Substitutions in an antibody Fv against a Nocardiopsis helix-turn-helix protein

The target is a helix-turn-helix domain-containing protein from Nocardiopsis, or possibly one domain of it: MPDYSYLLDGRPDVLTPSEVAQLFNIRPRSLHRGQWDNVLKPFRTPGGARRYPKEHIATLLNQPDESAPAP

The starting antibody Fv is: VH: QVQLQESGPGLVKPSQTLSLTCSFSGFSLTSRFARVGWIRQPSGKGLEWLAYIYSDDDKNYNPSLKSRLTISKDTSKNQVSLKITSVTAADTAVYFCARQHKVILSYWGQGTLVTVSS VL: DIQMTQSTSSLSASVGDRVTITCRASQRINKILAWYQQKPGKAVKLLIYYGSHLSSGVPSRFSGSGSGTDYTLTISSLQQEDFATYFCQQDYSESPTFGQGTKLEIK

Structure prediction before any mutation:
């Protein structure tokens, strides 16, 4: 089973919505849907912006290519 | 095994609507990390992205063609469709459907030729 | 839009040669770049993703390198079946774009 964590090499410990969207081939606006919060578990900056822990991104990058996580 | 196959009319007259269908197997468009889209290639020329549709039904279109394009999906049939209105000779091309899963995996169909001619 | 430029449209080489094909992006694309092989009458085949990683089933003679705006596909020892057109593609922006293609002709 391939390990895609190398896609995160050299990145900061937290990612922006734009960076996450690029890795998952989704539009940044899709990350505003609440179901993504349940899976990616972002935190918010004082200004309200979402930030995504790198560890949570690695977990989803390595999920199998068959179906979406349950809601 | 991921497979995609395009089907189209072969020949379309100018000003008509071109309709294309991508039938696929080996994946479901319920995966949140997948998108299916259309790319075309005029003879002897480069590839041009047309549109993608995402599992959450979000859509993204090539801005230069957006007014003429409609992409849709039928998840129960494992199909994605593209319509191009008001076709001209410039729309003559081989049309590919392709599935992208995250930044990592890309699978393409073999393409279908569409000729716009009187 | 991010423009992808393959400065060489056609390249001739012999079996056994090392071949290098280049691709330049109009802005930095953070290695979100793929290389594809296209042969007449066949499905387009993904060779390289994320700048340097081989797709499943691709022979090890293919390699990708580069960062920022400049990316390279290398075939270390050209084989007869490598006669094809090669395209780069960025998927960094929401509007993916392709290089114009480099046709590799084997002498």
């Amino acid at each position: 089973m391939p390990d895609y964590s190398y896609l995160l090499d050299g990145r900061p410990d937290v990612l922006t919505p734009s960076e996450v969207a690029q890795l998952f081939n989704i539009r940044p606006r899709s990350l505003h849907r609440g179901q993504w919060d349940n899976v990616l578990k972002p935190f918010r900056t004082p200004g309200g912006a979402r930030r995504y822990p790198k560890e949570h991104i690695a977990t989803l990058l390595n999920q199998p290519d068959e179906s979406a996580p349950a809601p | 095994q991921v497979q995609l196959q395009e089907s189209g009319p072969g020949l379309v007259k100018p000003s008509q609507t071109l309709s294309l269908t991508c039938s696929f197997s080996g994946f479901s468009l319920t995966s949140r990390f997948a998108r299916v889209g259309w790319i075309r290639q005029p003879s002897g020329k480069g590839l041009e992205w047309l549109a993608y549709i995402y599992s959450d039904d979000d859509k993204n279109y090539n801005p230069s063609l957006k007014s003429r394009l409609t992409i849709s999906k039928d998840t129960s049939k494992n199909q994605v469709s593209l319509k191009i209105t008001s076709v001209t000779a410039a729309d003559t091309a081989v049309y590919f459907c392709a599935r992208q899963h995250k930044v990592i995996l890309s699978y393409w169909g073999q393409g279908t030729l569409v000729t716009v001619s009187s | 839009d991010i423009q992808m430029t393959q400065s060489t449209s056609s390249l001739s080489a012999s079996v056994g040669d090392r071949v290098t094909i280049t691709c330049r992006a109009s802005q930095r694309i953070n290695k979100i770049l793929a290389w594809y092989q296209q042969k007449p009458g066949k499905a387009v085949k993904l060779l390289i993703y994320y700048g340097s990683h081989l797709s499943s089933g691709v022979p090890s003679r293919f390699s990708g390198s580069g960062s920022g705006t400049d990316y390279t596909l290398t075939i270390s020892s050209l084989q007869q079946e490598d006669f094809a057109t090669y395209f780069c593609q960025q998927d960094y922006s929401e509007s993916p774009t392709f290089g114009q293609g480099t046709k590799l002709e084997i002498k």

The site centers on target residues Gln22 to Arg29, where a short loop (Asn25, Ile26, Arg27) joins two helices. Tyr4, Tyr6, Leu7, Trp36, Leu60, Leu61 and Asp65 also take part. Antibody residues carry H: for the heavy chain or L: for the light chain, and target residues have no prefix. Numbering runs sequentially along each chain and follows no antibody scheme.

All structures and binding outcomes here come from computation, not measurement. Each variant is compared with its parent, the best design up to that point.

1. What happens when H:S31D, H:R35L and H:L105Q are made together? The variant is expected to be a weaker binder. In the parent, H:Arg35 rests against Asn25, while H:Ser31 and H:Leu105 graze Glu66 and Asp65. The variant has no reliable pose, so the cause is uncertain. An aspartate near that acidic stretch may be repelled, and leucine lacks the reach and polar tip of arginine.

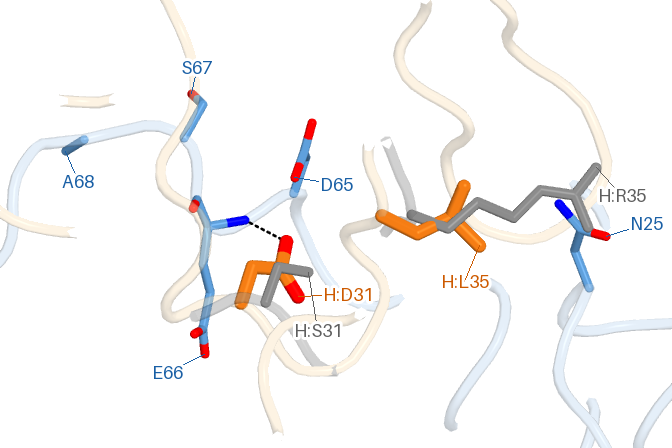
H:S31D and H:R35L near Asn25, Asp65 and Glu66, with old side chains in gray, new ones in orange and target residues in blue. In every panel, a dashed line is a polar contact in that particular model; the text goes by what most predictions agree on, which may be fewer bonds.

2. How does a variant with H:F33N, H:N60S and L:Y92H compare? It comes out about level in the prediction, and the parent stays. H:Phe33 lies against Phe24, Trp36 and Leu60, whereas H:Asn33 makes a backbone hydrogen bond to Asn25. H:Ser60 gives up the contact with Arg27, and L:His92 loses the hold on Gln22. New packing elsewhere, including H:Asp58 against Arg27, may offset these losses.

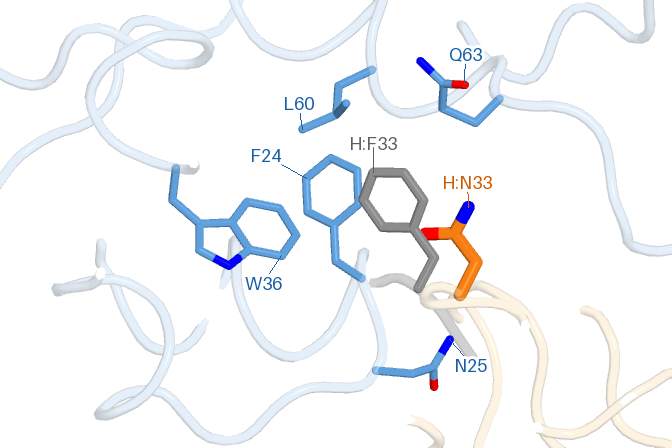
H:F33N with Phe24, Asn25, Trp36 and Leu60.

3. What do H:F33L, H:R35L and H:K102T do? They are predicted to impair binding severely, and no dependable complex emerges. The parent's H:Lys102 lies along Phe24 and Leu61 and hydrogen bonds to the backbone of Leu60, Leu61 and Gln63. A lysine amine suits the exposed carbonyls at a helix end, and threonine is probably too short to reach them, though the other substitutions may share the blame.

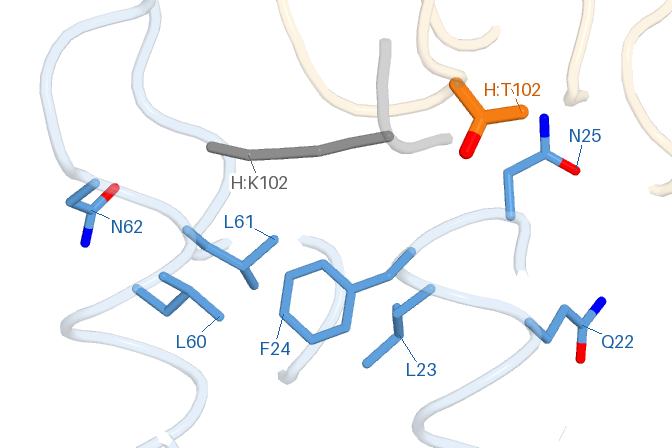
H:K102T with Phe24, Leu60 and Leu61.

4. Where do H:A34S, H:H101F and H:V103I leave the design? It comes out ahead in the prediction and becomes the parent. H:Ser34 brushes Asn25, where alanine has no steady contact. H:Phe101 stays against Asp65 without histidine's hydrogen bond. H:Ile103 keeps valine's backbone pairing and packing with Leu23 but loses Leu7, and the H:Ser28 backbone gains a hydrogen bond to Ser67. The loops may settle more favorably, but no single substitution can take the credit.

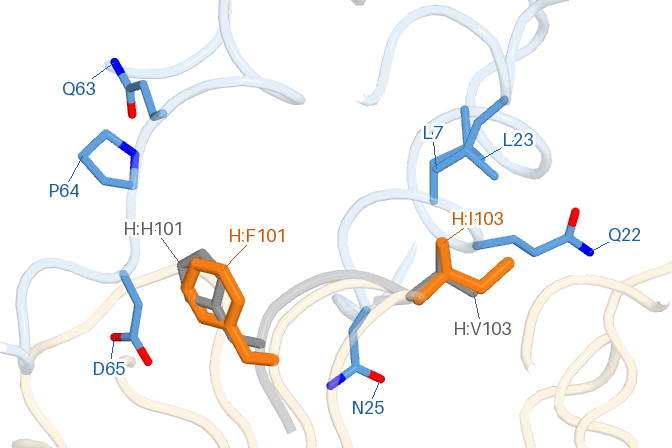
H:V103I and H:H101F with Leu7, Leu23 and Asp65.

5. What follows from H:K59T, H:I104T and L:Y92F? Predicted binding is essentially unchanged, and they are not kept. Each position retains its contacts: H:Thr59 with Arg27, H:Thr104 with Tyr4 and Leu7, and L:Phe92 with Gln22. The hydrogen bonds at H:59 and L:92 come from the backbone, which may explain the tolerance. Elsewhere, some packing on Trp36 is lost while some on Asn25, Tyr4 and Gln22 is gained.

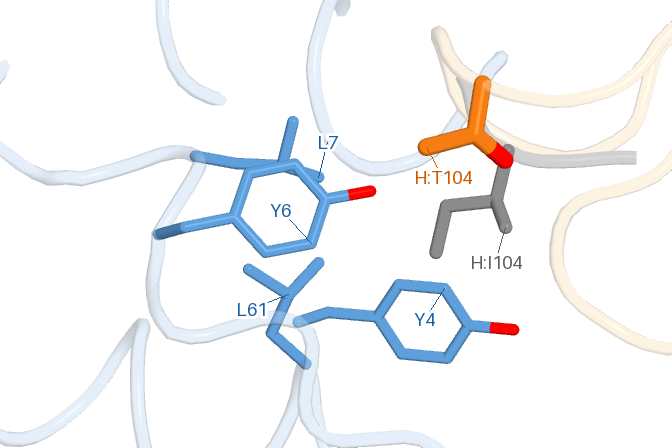
H:I104T with Tyr4, Tyr6 and Leu7.

6. How does the design respond to H:R32I, H:F101N and L:N30D? It is expected to be a much weaker binder, and its placement is uncertain. In the parent, H:Arg32 lies against Trp36, H:Phe101 meets Asp65, and L:Asn30 just reaches Arg11. Arginine pairs well with aromatic rings, so its removal could matter, as could the smaller surface at H:101.

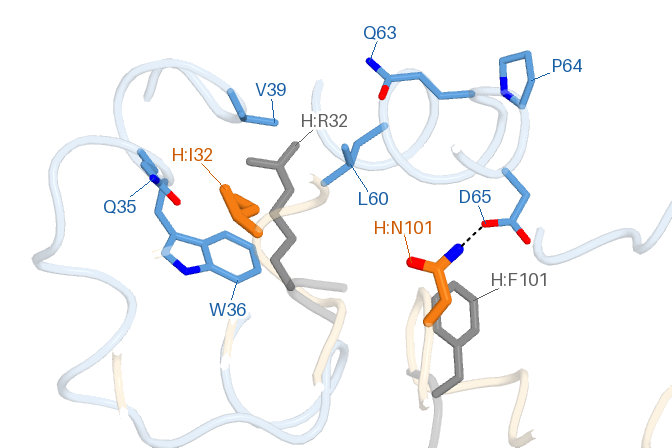
H:R32I and H:F101N with Trp36, Val39 and Asp65.

7. What is the effect of L:I32A alone? The prediction hardly moves, so the parent is retained. L:Ile32 touches Gln22, but alanine is too short to do so steadily, and the backbone hydrogen bond from L:Tyr92 to Gln22 also disappears. This suggests that the isoleucine's contact contributes little.

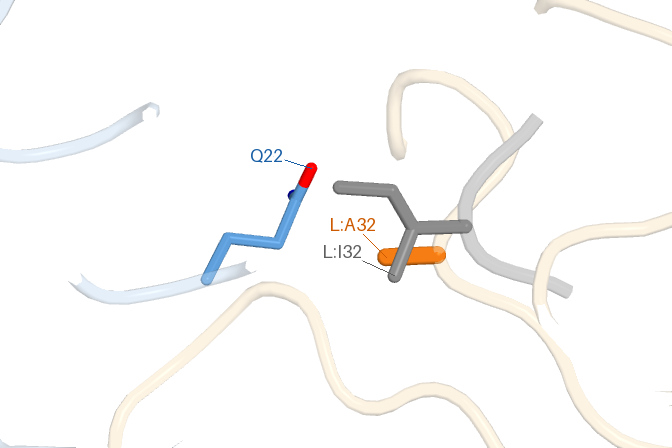
L:I32A beside Gln22.

8. How do H:R32K, H:Y54S and H:F101L fare together? They come out far behind in the prediction, with no trustworthy pose. The parent's H:Tyr54 spreads its ring over Ile26 and Arg27, a surface that serine is unlikely to cover. Lysine keeps the charge at H:32 but lacks arginine's flat guanidinium group, and leucine removes the ring beside Asp65. Any of these could contribute.

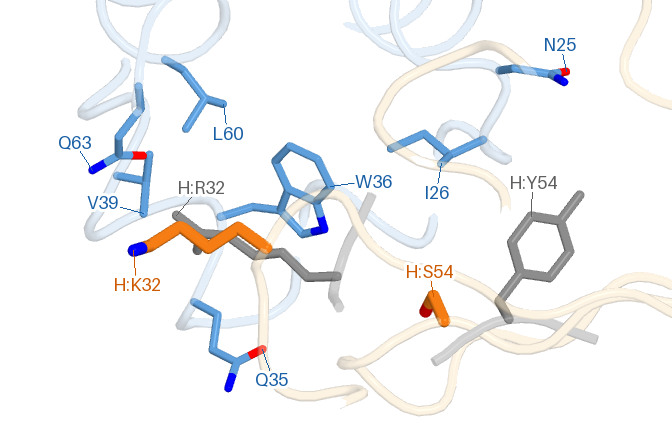
H:R32K and H:Y54S with Asn25, Ile26 and Trp36.

9. What about H:R32K combined with H:R35G and H:Y54K? This set is predicted to impair binding greatly, and the complex cannot be modelled with confidence. Glycine removes the H:Arg35 side chain, which in this parent both touches and hydrogen bonds to Asn25. Lysine at H:54 would also put a positive charge near Arg27 in place of a ring, a plausible further penalty.

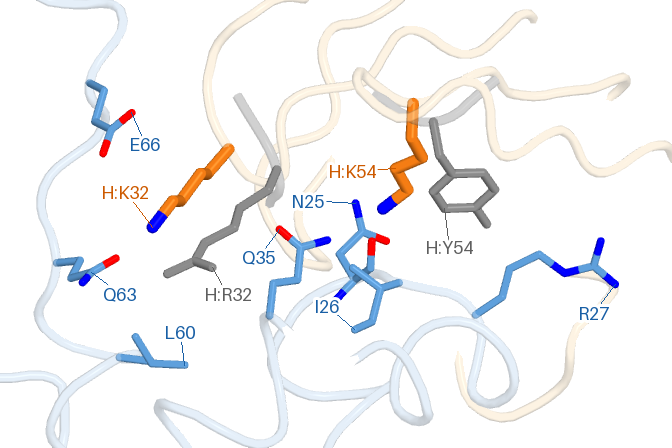
H:R32K and H:Y54K, laid onto the parent's pose, with Asn25, Ile26 and Arg27.

10. What results from H:F33L, H:D56H and L:Y49V? A weaker binder is expected. H:Leu33 keeps phenylalanine's contacts with Phe24, Trp36 and Leu60. H:His56 leans on Trp36, giving up aspartate's hydrogen bond to Ser30 and salt bridge with the target's Arg33, while L:Val49 cannot reproduce tyrosine's hydrogen bond to Tyr6. The pose shifts, and H:Arg35 loses its bond to Asn25. The lost polar contacts may outweigh the new ones made by H:Tyr52 and H:Tyr54.

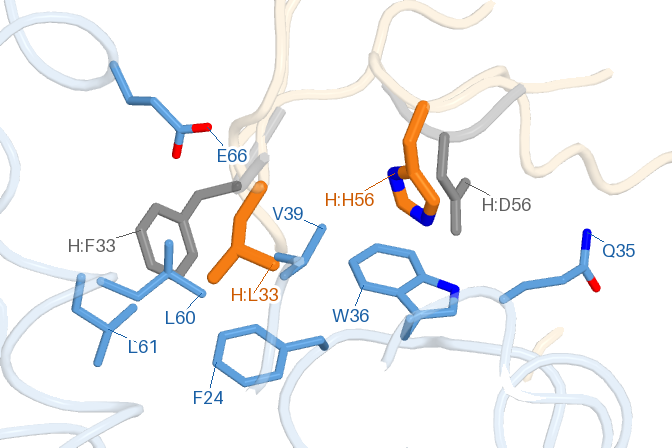
H:F33L and H:D56H with Phe24, Trp36 and Leu60, the parent laid onto the variant's pose.

11. Which way do H:S34T, H:Y54E and L:Y50D move the prediction? The variant falls far behind, and no reliable pose is found. The parent's H:Tyr54 covers Ile26 and Arg27, and L:Tyr50 lies against Leu7 while hydrogen bonding to its backbone and to Arg11. Despite the nearby arginines, acidic side chains may be poor replacements for these rings. Threonine also adds bulk where H:Ser34 skims Asn25.

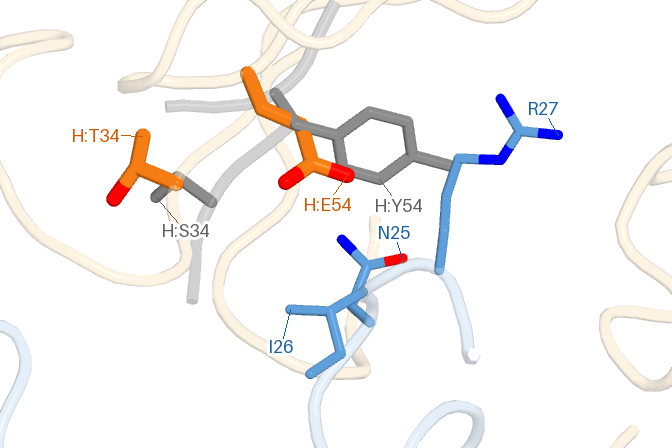
H:Y54E and H:S34T, laid onto the parent's pose, with Asn25, Ile26 and Arg27.

12. How is binding affected by H:Y54V, H:K59N and L:E94D? They are predicted to impair it. H:Val54 loses the packing on Ile26 and Arg27 and only grazes Asn25. L:Asp94 still touches Arg27 but lacks glutamate's salt bridge and its contact with Pro28, probably because it is one carbon shorter. H:Asn59 preserves the backbone bond to Arg27, making the other substitutions the likelier causes.

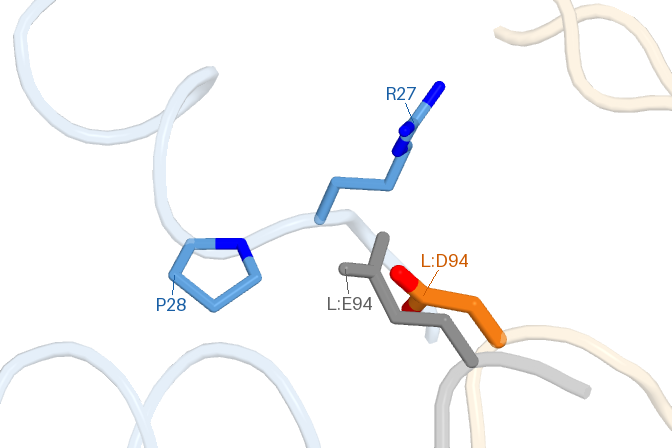
L:E94D with Arg27 and Pro28.

13. What comes of H:F33I, H:I103L and H:I104T? The variant is expected to bind much more weakly, and its pose is unresolved. H:I104T is tolerated in variant 5, which points toward the other substitutions or the combination. Changed branching could disturb the backbone pairing of H:103 with Leu23, or the fit of H:33 among Phe24, Trp36 and Leu60. Loss of the ring alone is a poor explanation, given variant 2.

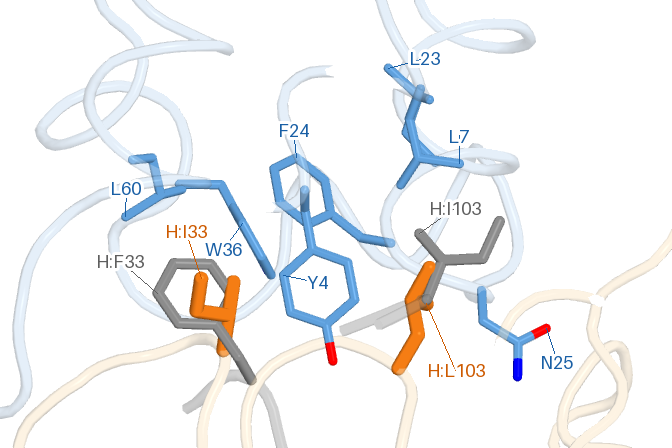
H:F33I and H:I103L with Leu23, Phe24, Trp36 and Leu60.

14. Where does a variant with H:F33L, H:N60Q and H:F101K land? It lands far behind in the prediction, without a credible complex to inspect. Leucine can keep the H:33 contacts, as variant 10 shows. Glutamine lengthens the side chain that meets Arg27, and lysine replaces the ring against Asp65. Any attraction between that lysine and Asp65 appears insufficient to rescue the set.

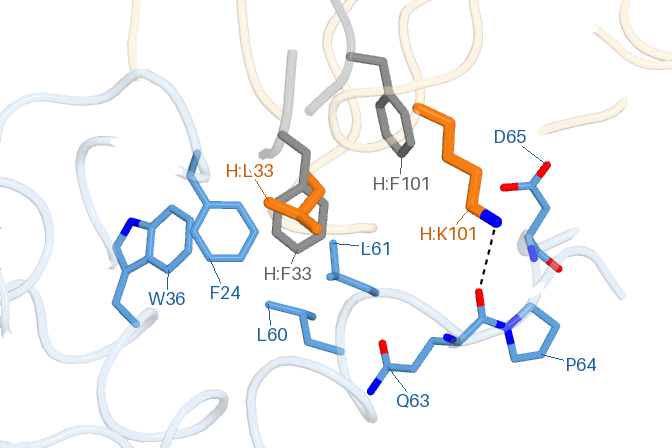
H:F33L and H:F101K with Phe24, Trp36 and Asp65.

15. What is expected from H:I104Y, L:Y50K and L:E94P? A far weaker binder is predicted, with no settled pose. Tyrosine may crowd the spot where H:Ile104 meets Tyr4 and Leu7. Lysine puts a positive charge where L:Tyr50 hydrogen bonds to Arg11, and proline cannot form the salt bridge from L:94 to Arg27. Their separate effects are unknown.

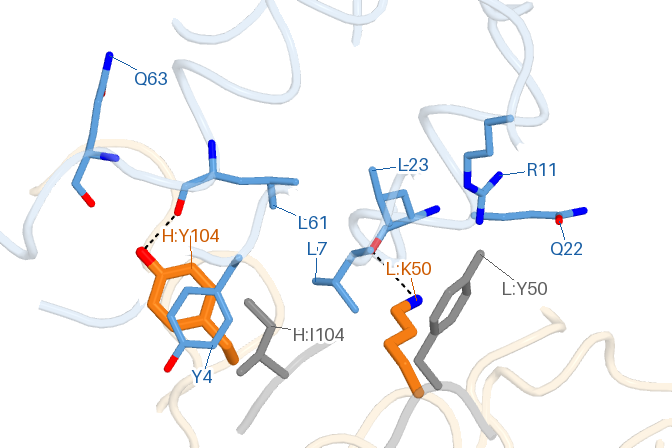
H:I104Y and L:Y50K with Tyr4, Leu7 and Arg11.

16. What does H:K59I do on its own? It is predicted to improve binding greatly, and the variant becomes the parent. Isoleucine makes the same backbone hydrogen bond to Arg27 as lysine, so the local contacts do not explain the gain. Elsewhere, H:Arg32 gains Val39, H:Tyr54 gains Asn25, H:Phe33 trades Leu60 for Ile26, and H:Asp56 loses its salt bridge with Arg33. Removing a positive charge near the target's arginines might help, but threonine and asparagine also remove it, in combinations that bring no gain. Isoleucine may instead favor a useful shape of CDR-H2.

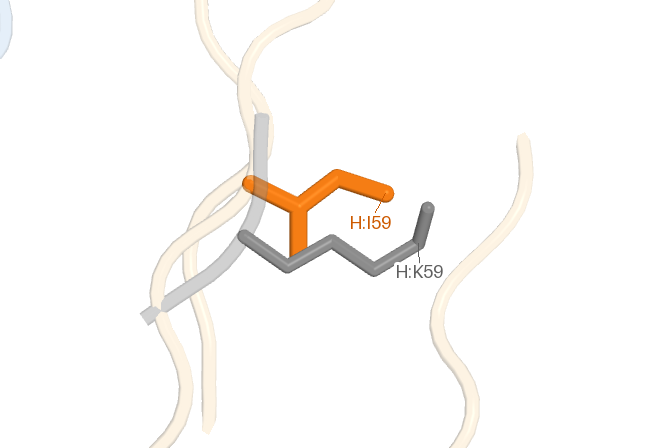
H:K59I, with no target residue near enough to be drawn.

17. How does L:E94L alone compare with the parent? It comes out far behind in the prediction. Glutamate forms a salt bridge with Arg27 and touches Pro28, whereas leucine lies against Asn25 and Ile26 and makes a backbone hydrogen bond to Asn25. The pose shifts, separating H:Arg32 from Trp36 and Val39, and H:Phe33 from Phe24. The salt bridge probably helps orient the antibody, which also fits the setbacks in variants carrying aspartate or proline here.

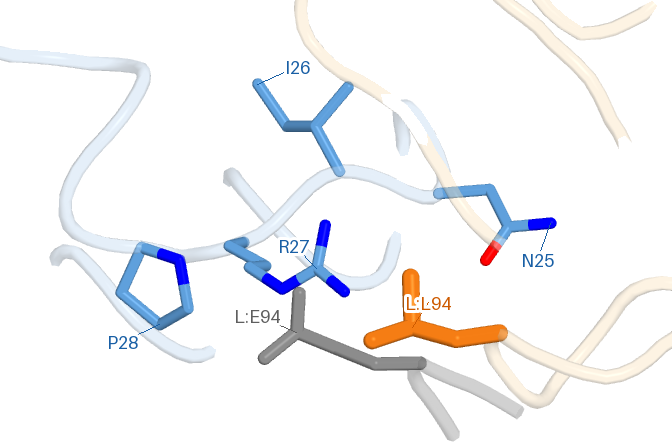
L:E94L with Asn25, Ile26, Arg27 and Pro28.

18. What happens with L:I32L? Predicted binding stays about the same, and the parent is kept. Leucine rests against Gln22 just as isoleucine does. Together with the alanine in variant 7, this suggests that the position accepts aliphatic side chains of different sizes and shapes.

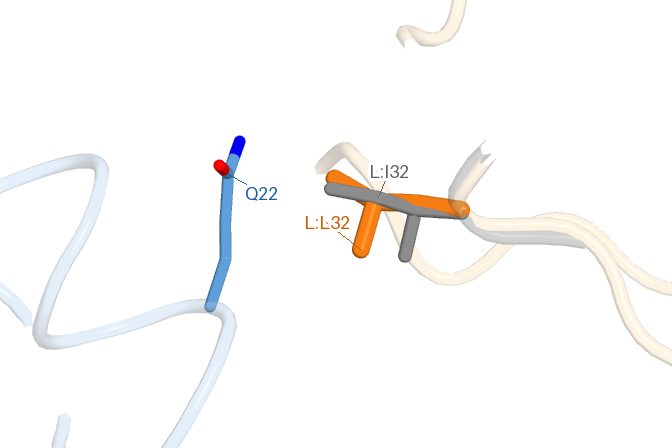
L:I32L beside Gln22.

The best design overall is variant 16, which carries H:A34S, H:K59I, H:H101F and H:V103I. It is expected to be a much stronger binder than the starting Fv, and its interface is modelled with confidence.

Its sequence is: VH: QVQLQESGPGLVKPSQTLSLTCSFSGFSLTSRFSRVGWIRQPSGKGLEWLAYIYSDDDINYNPSLKSRLTISKDTSKNQVSLKITSVTAADTAVYFCARQFKIILSYWGQGTLVTVSS VL: DIQMTQSTSSLSASVGDRVTITCRASQRINKILAWYQQKPGKAVKLLIYYGSHLSSGVPSRFSGSGSGTDYTLTISSLQQEDFATYFCQQDYSESPTFGQGTKLEIK

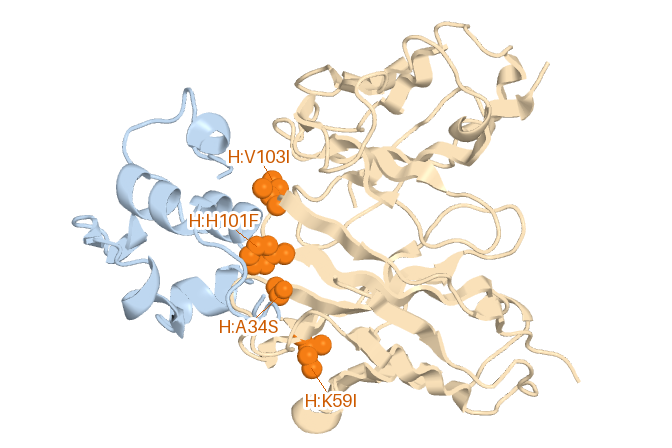
The whole final complex, with the target in pale blue, the antibody in pale orange and side chains that differ from the start as orange spheres.

The predictions favor a binder that surrounds the loop from Asn25 to Arg27. The clearest single requirement is glutamate at L:94, long enough to form a salt bridge with Arg27. H:Asp58 adds acidic pairing with Arg27 and Arg29, H:Asp56 hydrogen bonds to Ser30 and Trp36, H:Tyr54 lays a ring on the loop, and H:Arg35 holds Asn25. Around this center, the favored design keeps H:Arg32 and H:Phe33 against Trp36, a long lysine at H:102 reaching the helix end near Leu61, and tyrosines at L:49 and L:50 facing Tyr6, Leu7 and Arg11. Support for these comes from modelled contacts and combined substitutions, so it is less direct.

The predictions also favor isoleucine at H:59 and, as a group, H:Ser34, H:Phe101 and H:Ile103, the last pairing its backbone with Leu23. There appears to be some freedom at L:32 and L:92, and room for threonine at H:104. They argue against shortening or neutralizing L:Glu94, replacing H:Tyr54 or L:Tyr50 with small or charged residues, and stripping the long basic side chains from H:32, H:35 and H:102.